# Side-chain changes in a minibinder for a DUF309 protein

The target is a DUF309 domain-containing protein from Bacillaceae.

Target sequence: MYDQAYIDYLVHFHCDRDYFECHEVLEEHWKKDSAGERKNYWVGFIQIAVGLYHHRRRNFKGAHRMISNAIHLLESEKEIVLKLGIHYDELMQLLRNRKHEIVHNIDYHSMNLPIVDSHLRSLCEKECHTHNITWGVESDLKNEYLIHKHMKRDRTDVILERAKQLRMKKDKS

Starting binder: MTIEEIFQEVVARVKELAESGALTPEEHKLALQSIKSFKEAEDPEERLDYIFMLLNIAEAALAR

The predicted pose of the binder on its target:
Amino acid sequence: MYDQAYIDYLVHFHCDRDYFECHEVLEEHWKKDSAGERKNYWVGFIQIAVGLYHHRRRNFKGAHRMISNAIHLLESEKEIVLKLGIHYDELMQLLRNRKHEIVHNIDYHSMNLPIVDSHLRSLCEKECHTHNITWGVESDLKNEYLIHKHMKRDRTDVILERAKQLRMKKDKS
Amino acid sequence: MTIEEIFQEVVARVKELAESGALTPEEHKLALQSIKSFKEAEDPEERLDYIFMLLNIAEAALAR
């Protein structure tokens, strides 16, 4: 019923608060969709996690941009969000409240998505318990690796290589 | 190449794809949003995230 990438996203989001992995698993999922089915609501969910990542890093401006974009991408997707087992109105209110907190430089605190499908909740909680982690724990603000995971990886070389490959594809076509 | 130079090269490619009709309307909106956000962002990690999104869009269009 639910895609494994979505379950993995929810587990990373609520159990270890590894927002980098949230980004990675849904980005891979989004890229694999066929052209006619690539869905911007996955990007909306990615931007929630990346927004919280930046809020936790005290990049308030970046967090504001990401949360604002997530709201924009999800505000026309009520039926899809409901099919994903999420209470749409509560989700949107949580995002607007987070945006307000960010604008006022209120420090990060963890967010729990309003999962209403009990089957989905049970699948995700089972996965968390496999890792000996309780669902919904607050972020470990002393875990520098997790908090700065994007900075700890050399992403510039990856971007340079992918840009080169993109140019080479143009030259061949 | 600097990050700025990479950004400009990727943006130029994405714009070519948009002009040729290779992007879905949804992809085009994400691209414009990412371009605007990169220009506004000061944080180095955040700026890389927007370049990744633009690369994802261009790569997906070319894979079709």

All structures and binding effects described here were computed, and none were measured.

## The end of helix 2 and the face of helix 3

Against the starting binder, our reference until a variant improved on it, Glu40→Trp was predicted to leave binding about the same. Both side chains only grazed the target's Arg65, so the large ring apparently found little surface to cover.

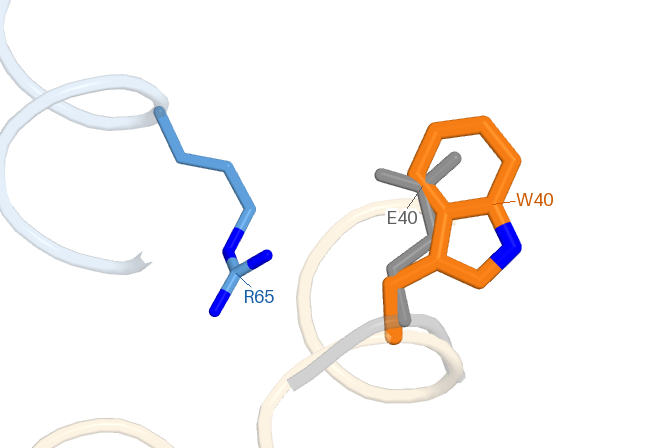
Glu40→Trp near target Arg65, with the old side chain in gray, the new one in orange and the target in blue. Each close-up shows one of several predicted models, with close polar atoms joined by dashes; the description keeps to bonds found in a majority of the models.

The variant carrying Glu42→Leu/Leu55→Gln underperformed the reference in predicted binding. Loop position 42 hardly reached target Arg65 either way. On helix 3, Gln55 kept leucine's contacts with target Ile159 and Arg162, reached Leu166 and hydrogen-bonded to the Ile159 backbone. A polar amide may be costly on this largely greasy patch, though the paired changes blur the cause.

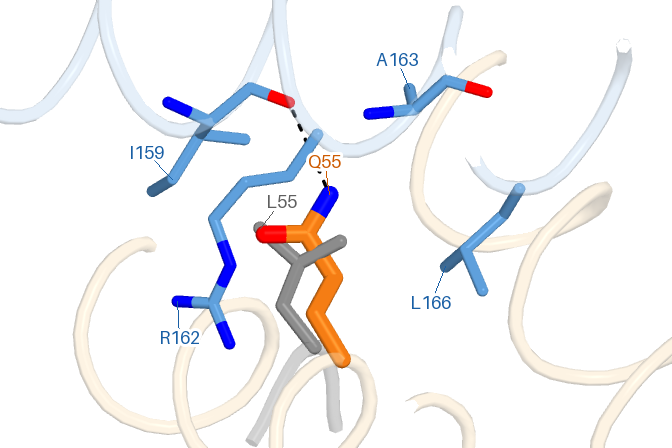
Leu55→Gln beside target Ile159, Arg162, Ala163 and Leu166.

The short version for Leu55→Asp: worse predicted binding. Aspartate still touched target Ile159 and added a salt bridge to Arg162. That bridge probably did not repay the cost of stripping water from a carboxylate where leucine had sat.

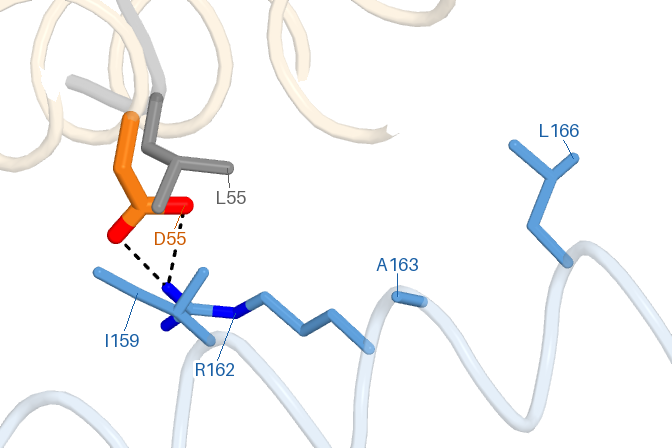
Leu55→Asp beside target Ile159, Arg162, Ala163 and Leu166.

## Around the target's Arg65 and Asn69

For modelled binding, Glu46→Asp was highly detrimental. Glu46, early in helix 3, had made a hydrogen bond to target Asn59 and a salt bridge to Arg65. Aspartate is one carbon shorter and may not reach them, but the variant could not be placed reliably enough to tell.

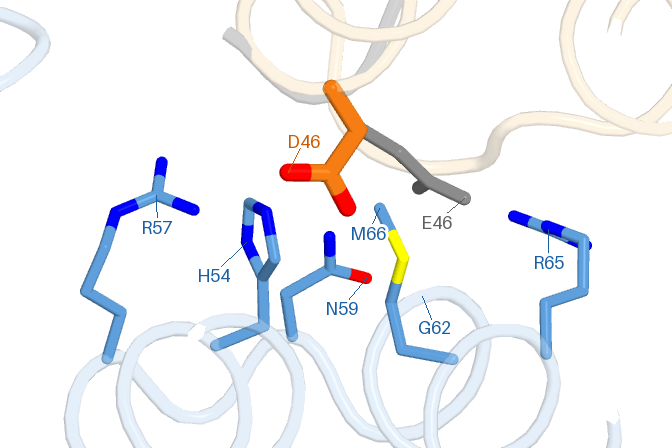
Glu46→Asp laid onto the reference pose, near target Asn59, Arg65 and Met66.

Compared with the reference, Gln33→Ser was predicted to make little difference. From helix 2, glutamine had rested against target Asn69 and hydrogen-bonded to it, whereas serine scarcely reached it. That bond seems to have been worth little.

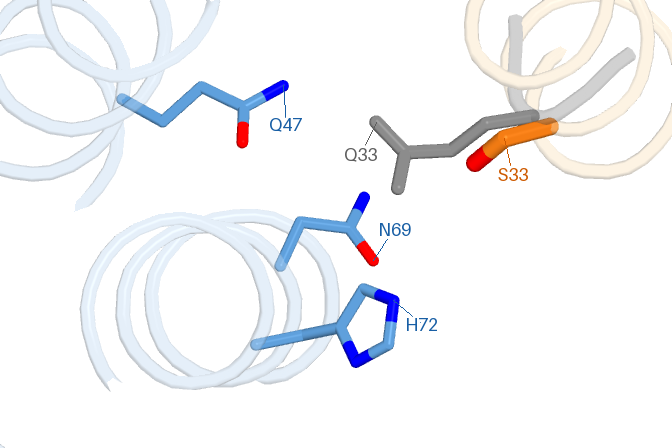
Gln33→Ser with target Gln47, Asn69 and His72.

The binder with Glu40→Asn/Ala41→Ser fell far short of the reference in predicted binding. The original residues, where helix 2 turns into a loop, only brushed target Arg65, and the variant had no dependable bound structure. The contacts do not explain so large a loss.

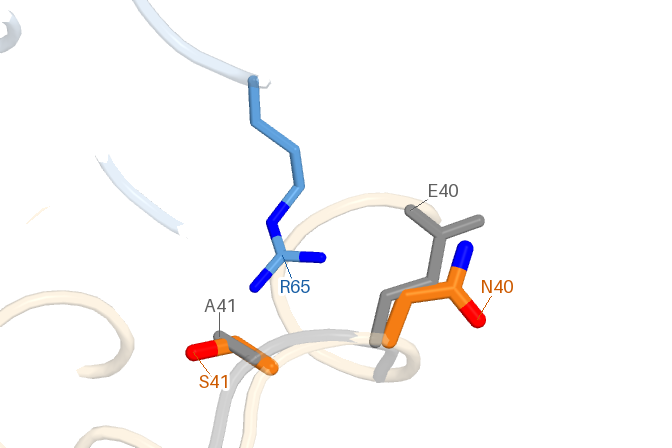
Glu40→Asn/Ala41→Ser near target Arg65.

For Gln33→Thr/Glu46→Leu, the prediction was much worse binding. Thr33 made no lasting contact with the target. Leu46 lay against target Arg65 and Met66 but could not supply glutamate's salt bridge or hydrogen bond. Binder Asp43 also let go of target Arg57 and Asn59, although binder Glu40 gained a bridge to Arg65. Given the aspartate result, losing Glu46 is a plausible cause, but threonine may have contributed.

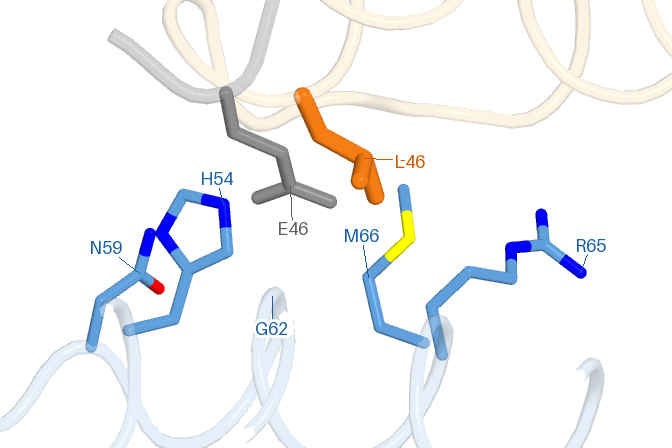
Glu46→Leu among target Asn59, Arg65 and Met66.

## The rim and the target's C-terminal helix

As far as computed binding went, Glu26→Val was neutral. Either side chain, near the start of helix 2, leaned on target Asn40, suggesting that this contact does not need a charge.

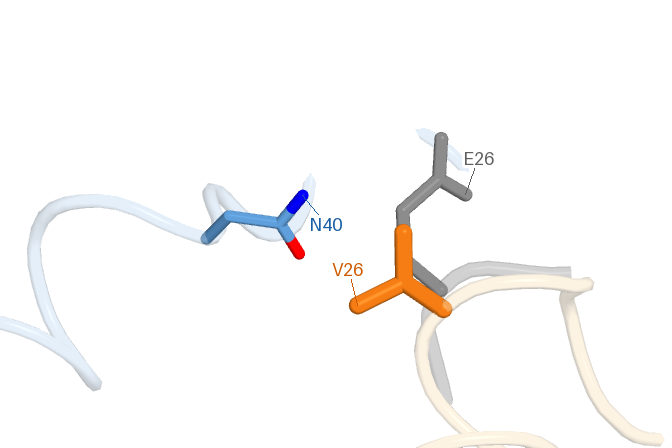
Glu26→Val against target Asn40.

Glu9→Leu/Ala41→Glu was predicted to make a far poorer binder than the reference. Leucine removed the helix 1 charge that had paired with target Arg167, while glutamate replaced a small loop residue near target Arg65. No trustworthy complex emerged, and the two effects cannot be separated.

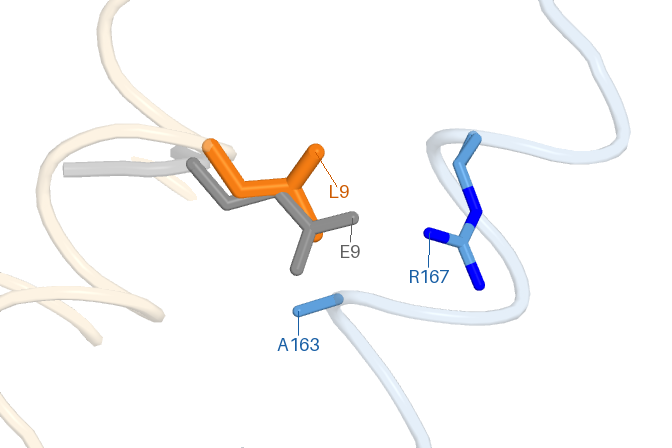
Glu9→Leu near target Ala163 and Arg167.

The variant carrying Ala41→Met/Phe52→Trp trailed the reference badly in predicted binding. Phe52, midway along helix 3, had nestled among target Arg155, Val158, Ile159 and Arg162. Tryptophan might crowd that site, or methionine might disturb the binder's loop, but the variant's placement was too uncertain to say.

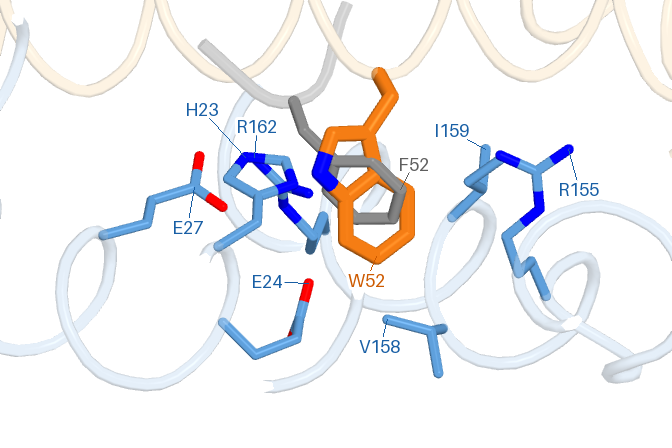
Phe52→Trp with target Glu27, Arg155, Val158, Ile159 and Arg162.

## The middle of helix 2

The verdict on Gln33→Ile: much better predicted binding. Isoleucine gave up the hydrogen bond to target Asn69 but stayed against that residue and extended the contact to His72 and Leu73. Binder Ser37 now hydrogen-bonded to Asn69 instead. Since serine at position 33 had brought no gain, the likely advantage was a nonpolar side chain large enough to cover this patch. This variant became the reference.

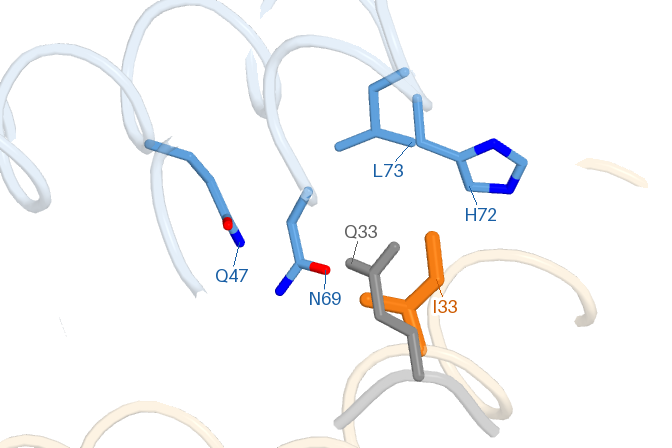
Gln33→Ile with target Gln47, Asn69, His72 and Leu73.

## Helix 3 and the binder's tail

In modelled binding, Asp49→Glu/Asn56→Gln was neutral. Position 49 traded a salt bridge with target Arg155 for a hydrogen bond to His54 and contact with Met66. Gln56 held on to target Glu27 and Trp30 but lost asparagine's links to Lys31, Arg38 and Arg162. Gains and losses may have cancelled, and neither change was kept.

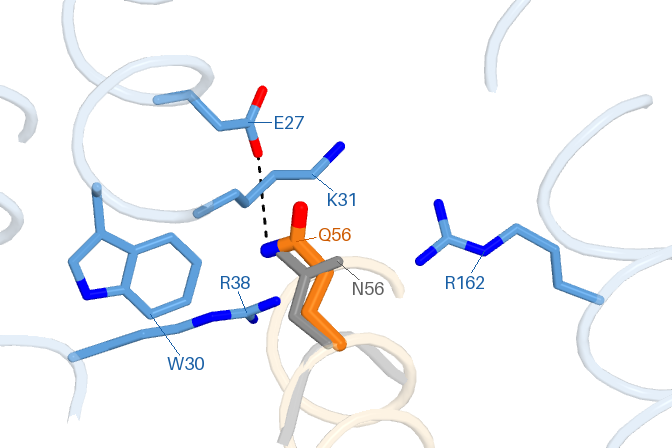
Asn56→Gln among target Glu27, Trp30, Lys31, Arg38 and Arg162.

Against the reference, Ala41→Lys/Arg64→Ser was predicted to weaken binding greatly. The binder's terminal Arg64 had touched target Ala35, Ala41 had only skimmed target Arg65, and the variant found no convincing bound position. Such modest contacts explain little. Every variant that replaced Ala41 fared very poorly, hinting that the loop needs alanine, but each also carried a second change.

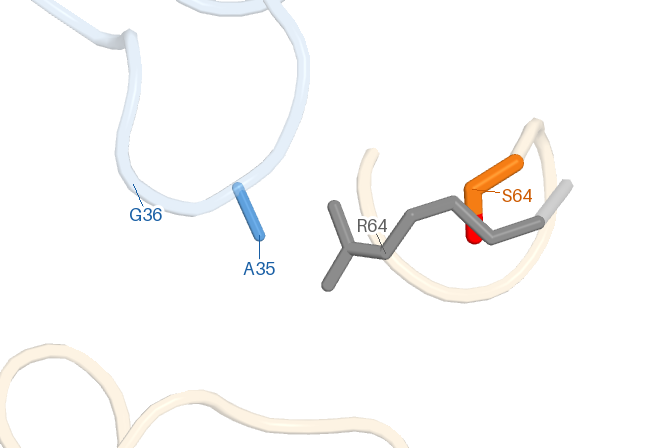
Arg64→Ser near target Ala35 and Gly36.

The binder with Asp49→Tyr/Phe52→Arg outperformed the reference in predicted binding. Tyr49 gave up the salt bridge to target Arg155, settled against His23 and Met66, and hydrogen-bonded to Gln47. Arg52 exchanged phenylalanine's packing for salt bridges to target Glu24, Glu27 and Asp154, despite lying close to the target's positive Arg162. Both look chemically well matched, and neither can take the credit alone. The pair joined Ile33 in the new reference.

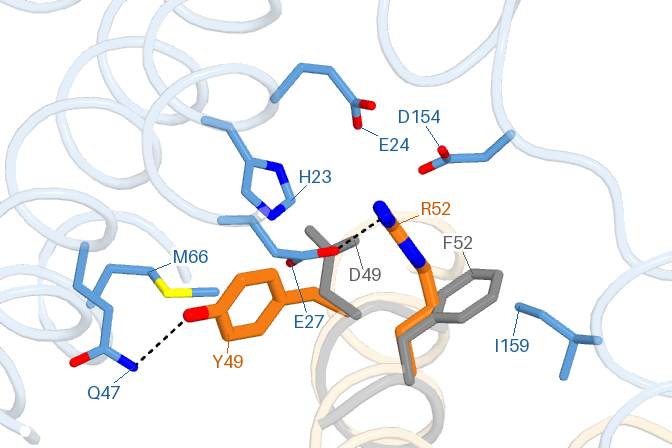
Asp49→Tyr/Phe52→Arg with target His23, Glu24, Glu27, Gln47, Met66 and Asp154.

The short version for Arg52→Tyr: no real change in expected binding. Tyrosine lost the salt bridges but lay along target Arg155, Val158, Ile159 and Arg162, with a hydrogen bond to Arg155. This position seems able to use either the acidic cluster or the neighboring helix surface. Arg52 stayed.

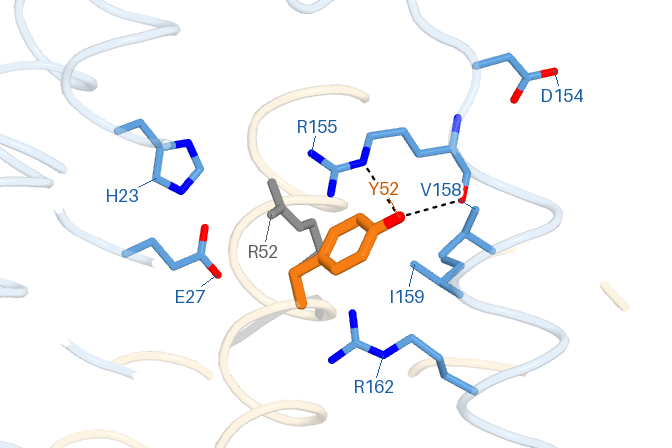
Arg52→Tyr with target Glu27, Asp154, Arg155, Val158, Ile159 and Arg162.

As far as predicted binding went, Leu55→Tyr was neutral. The contact slid along the target helix, keeping Arg162 and Ala163 while exchanging Ile159 for Leu166. The ring presumably preserved nonpolar coverage that glutamine and aspartate could not offer. The reference kept leucine.

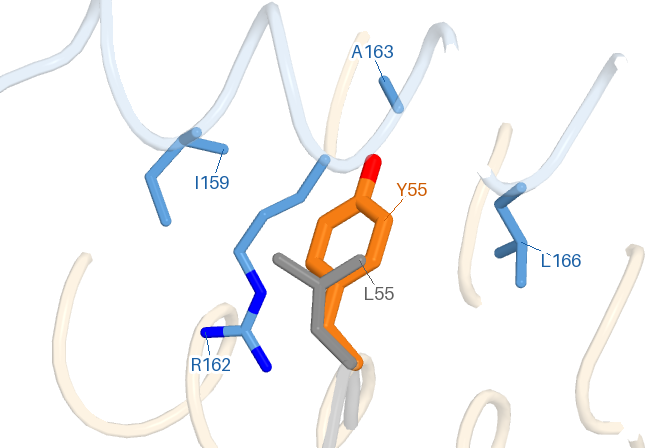
Leu55→Tyr beside target Ile159, Arg162, Ala163 and Leu166.

## Beside the target's Trp30 and Val43

Leu30→Tyr was predicted to leave a poorer binder than the reference. From helix 2, leucine had touched target Trp30 and Val43, whereas tyrosine kept Val43 but left Trp30 for Leu73. Binder Tyr49 also lost its hydrogen bond to target Gln47, so the larger ring may have unsettled the surrounding fit.

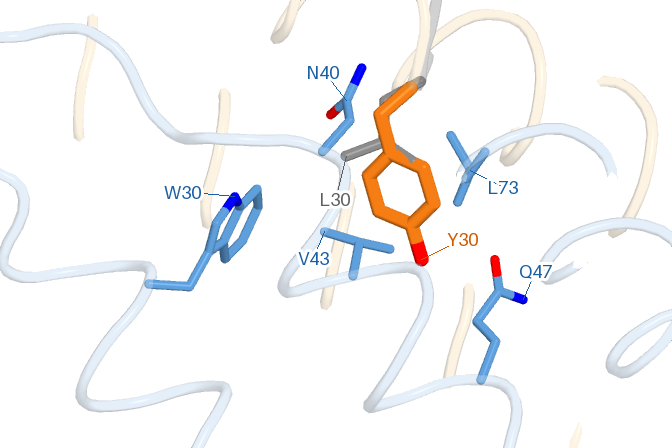
Leu30→Tyr among target Trp30, Asn40, Val43, Gln47 and Leu73.

## What this target wants from a binder

The best design overall carried Gln33→Ile/Asp49→Tyr/Phe52→Arg. It had a confidently modelled interface and was predicted to bind far better than the starting binder.

Its sequence: MTIEEIFQEVVARVKELAESGALTPEEHKLALISIKSFKEAEDPEERLYYIRMLLNIAEAALAR

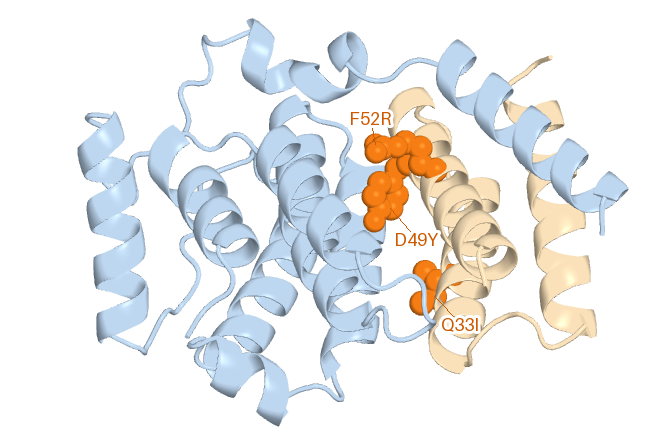
The whole final complex, with the target in pale blue, the binder in pale orange and the side chains changed from the start as orange spheres.

The predictions most clearly favor a sizeable nonpolar side chain, here isoleucine, at binder position 33, covering target Asn69, His72 and Leu73. They also favor leucine at binder position 30, against target Trp30 and Val43, and leucine or tyrosine at 55, along the target's C-terminal helix. Between these patches, they prefer binder Tyr49 together with either arginine at 52, facing the target's acidic cluster, or tyrosine there, lying along the helix. Binder position 46 appears to need both the charge and the reach of glutamate to pair with target Arg65.

Binder positions 26 and 40 each tolerated the single change tried there, without predicted benefit. The predictions argue against shortening the binder's Glu46, putting aspartate or perhaps other small polar groups at 55, and enlarging Leu30 to tyrosine. On less direct evidence, they also favor keeping the charge at 46 and leaving Ala41 alone.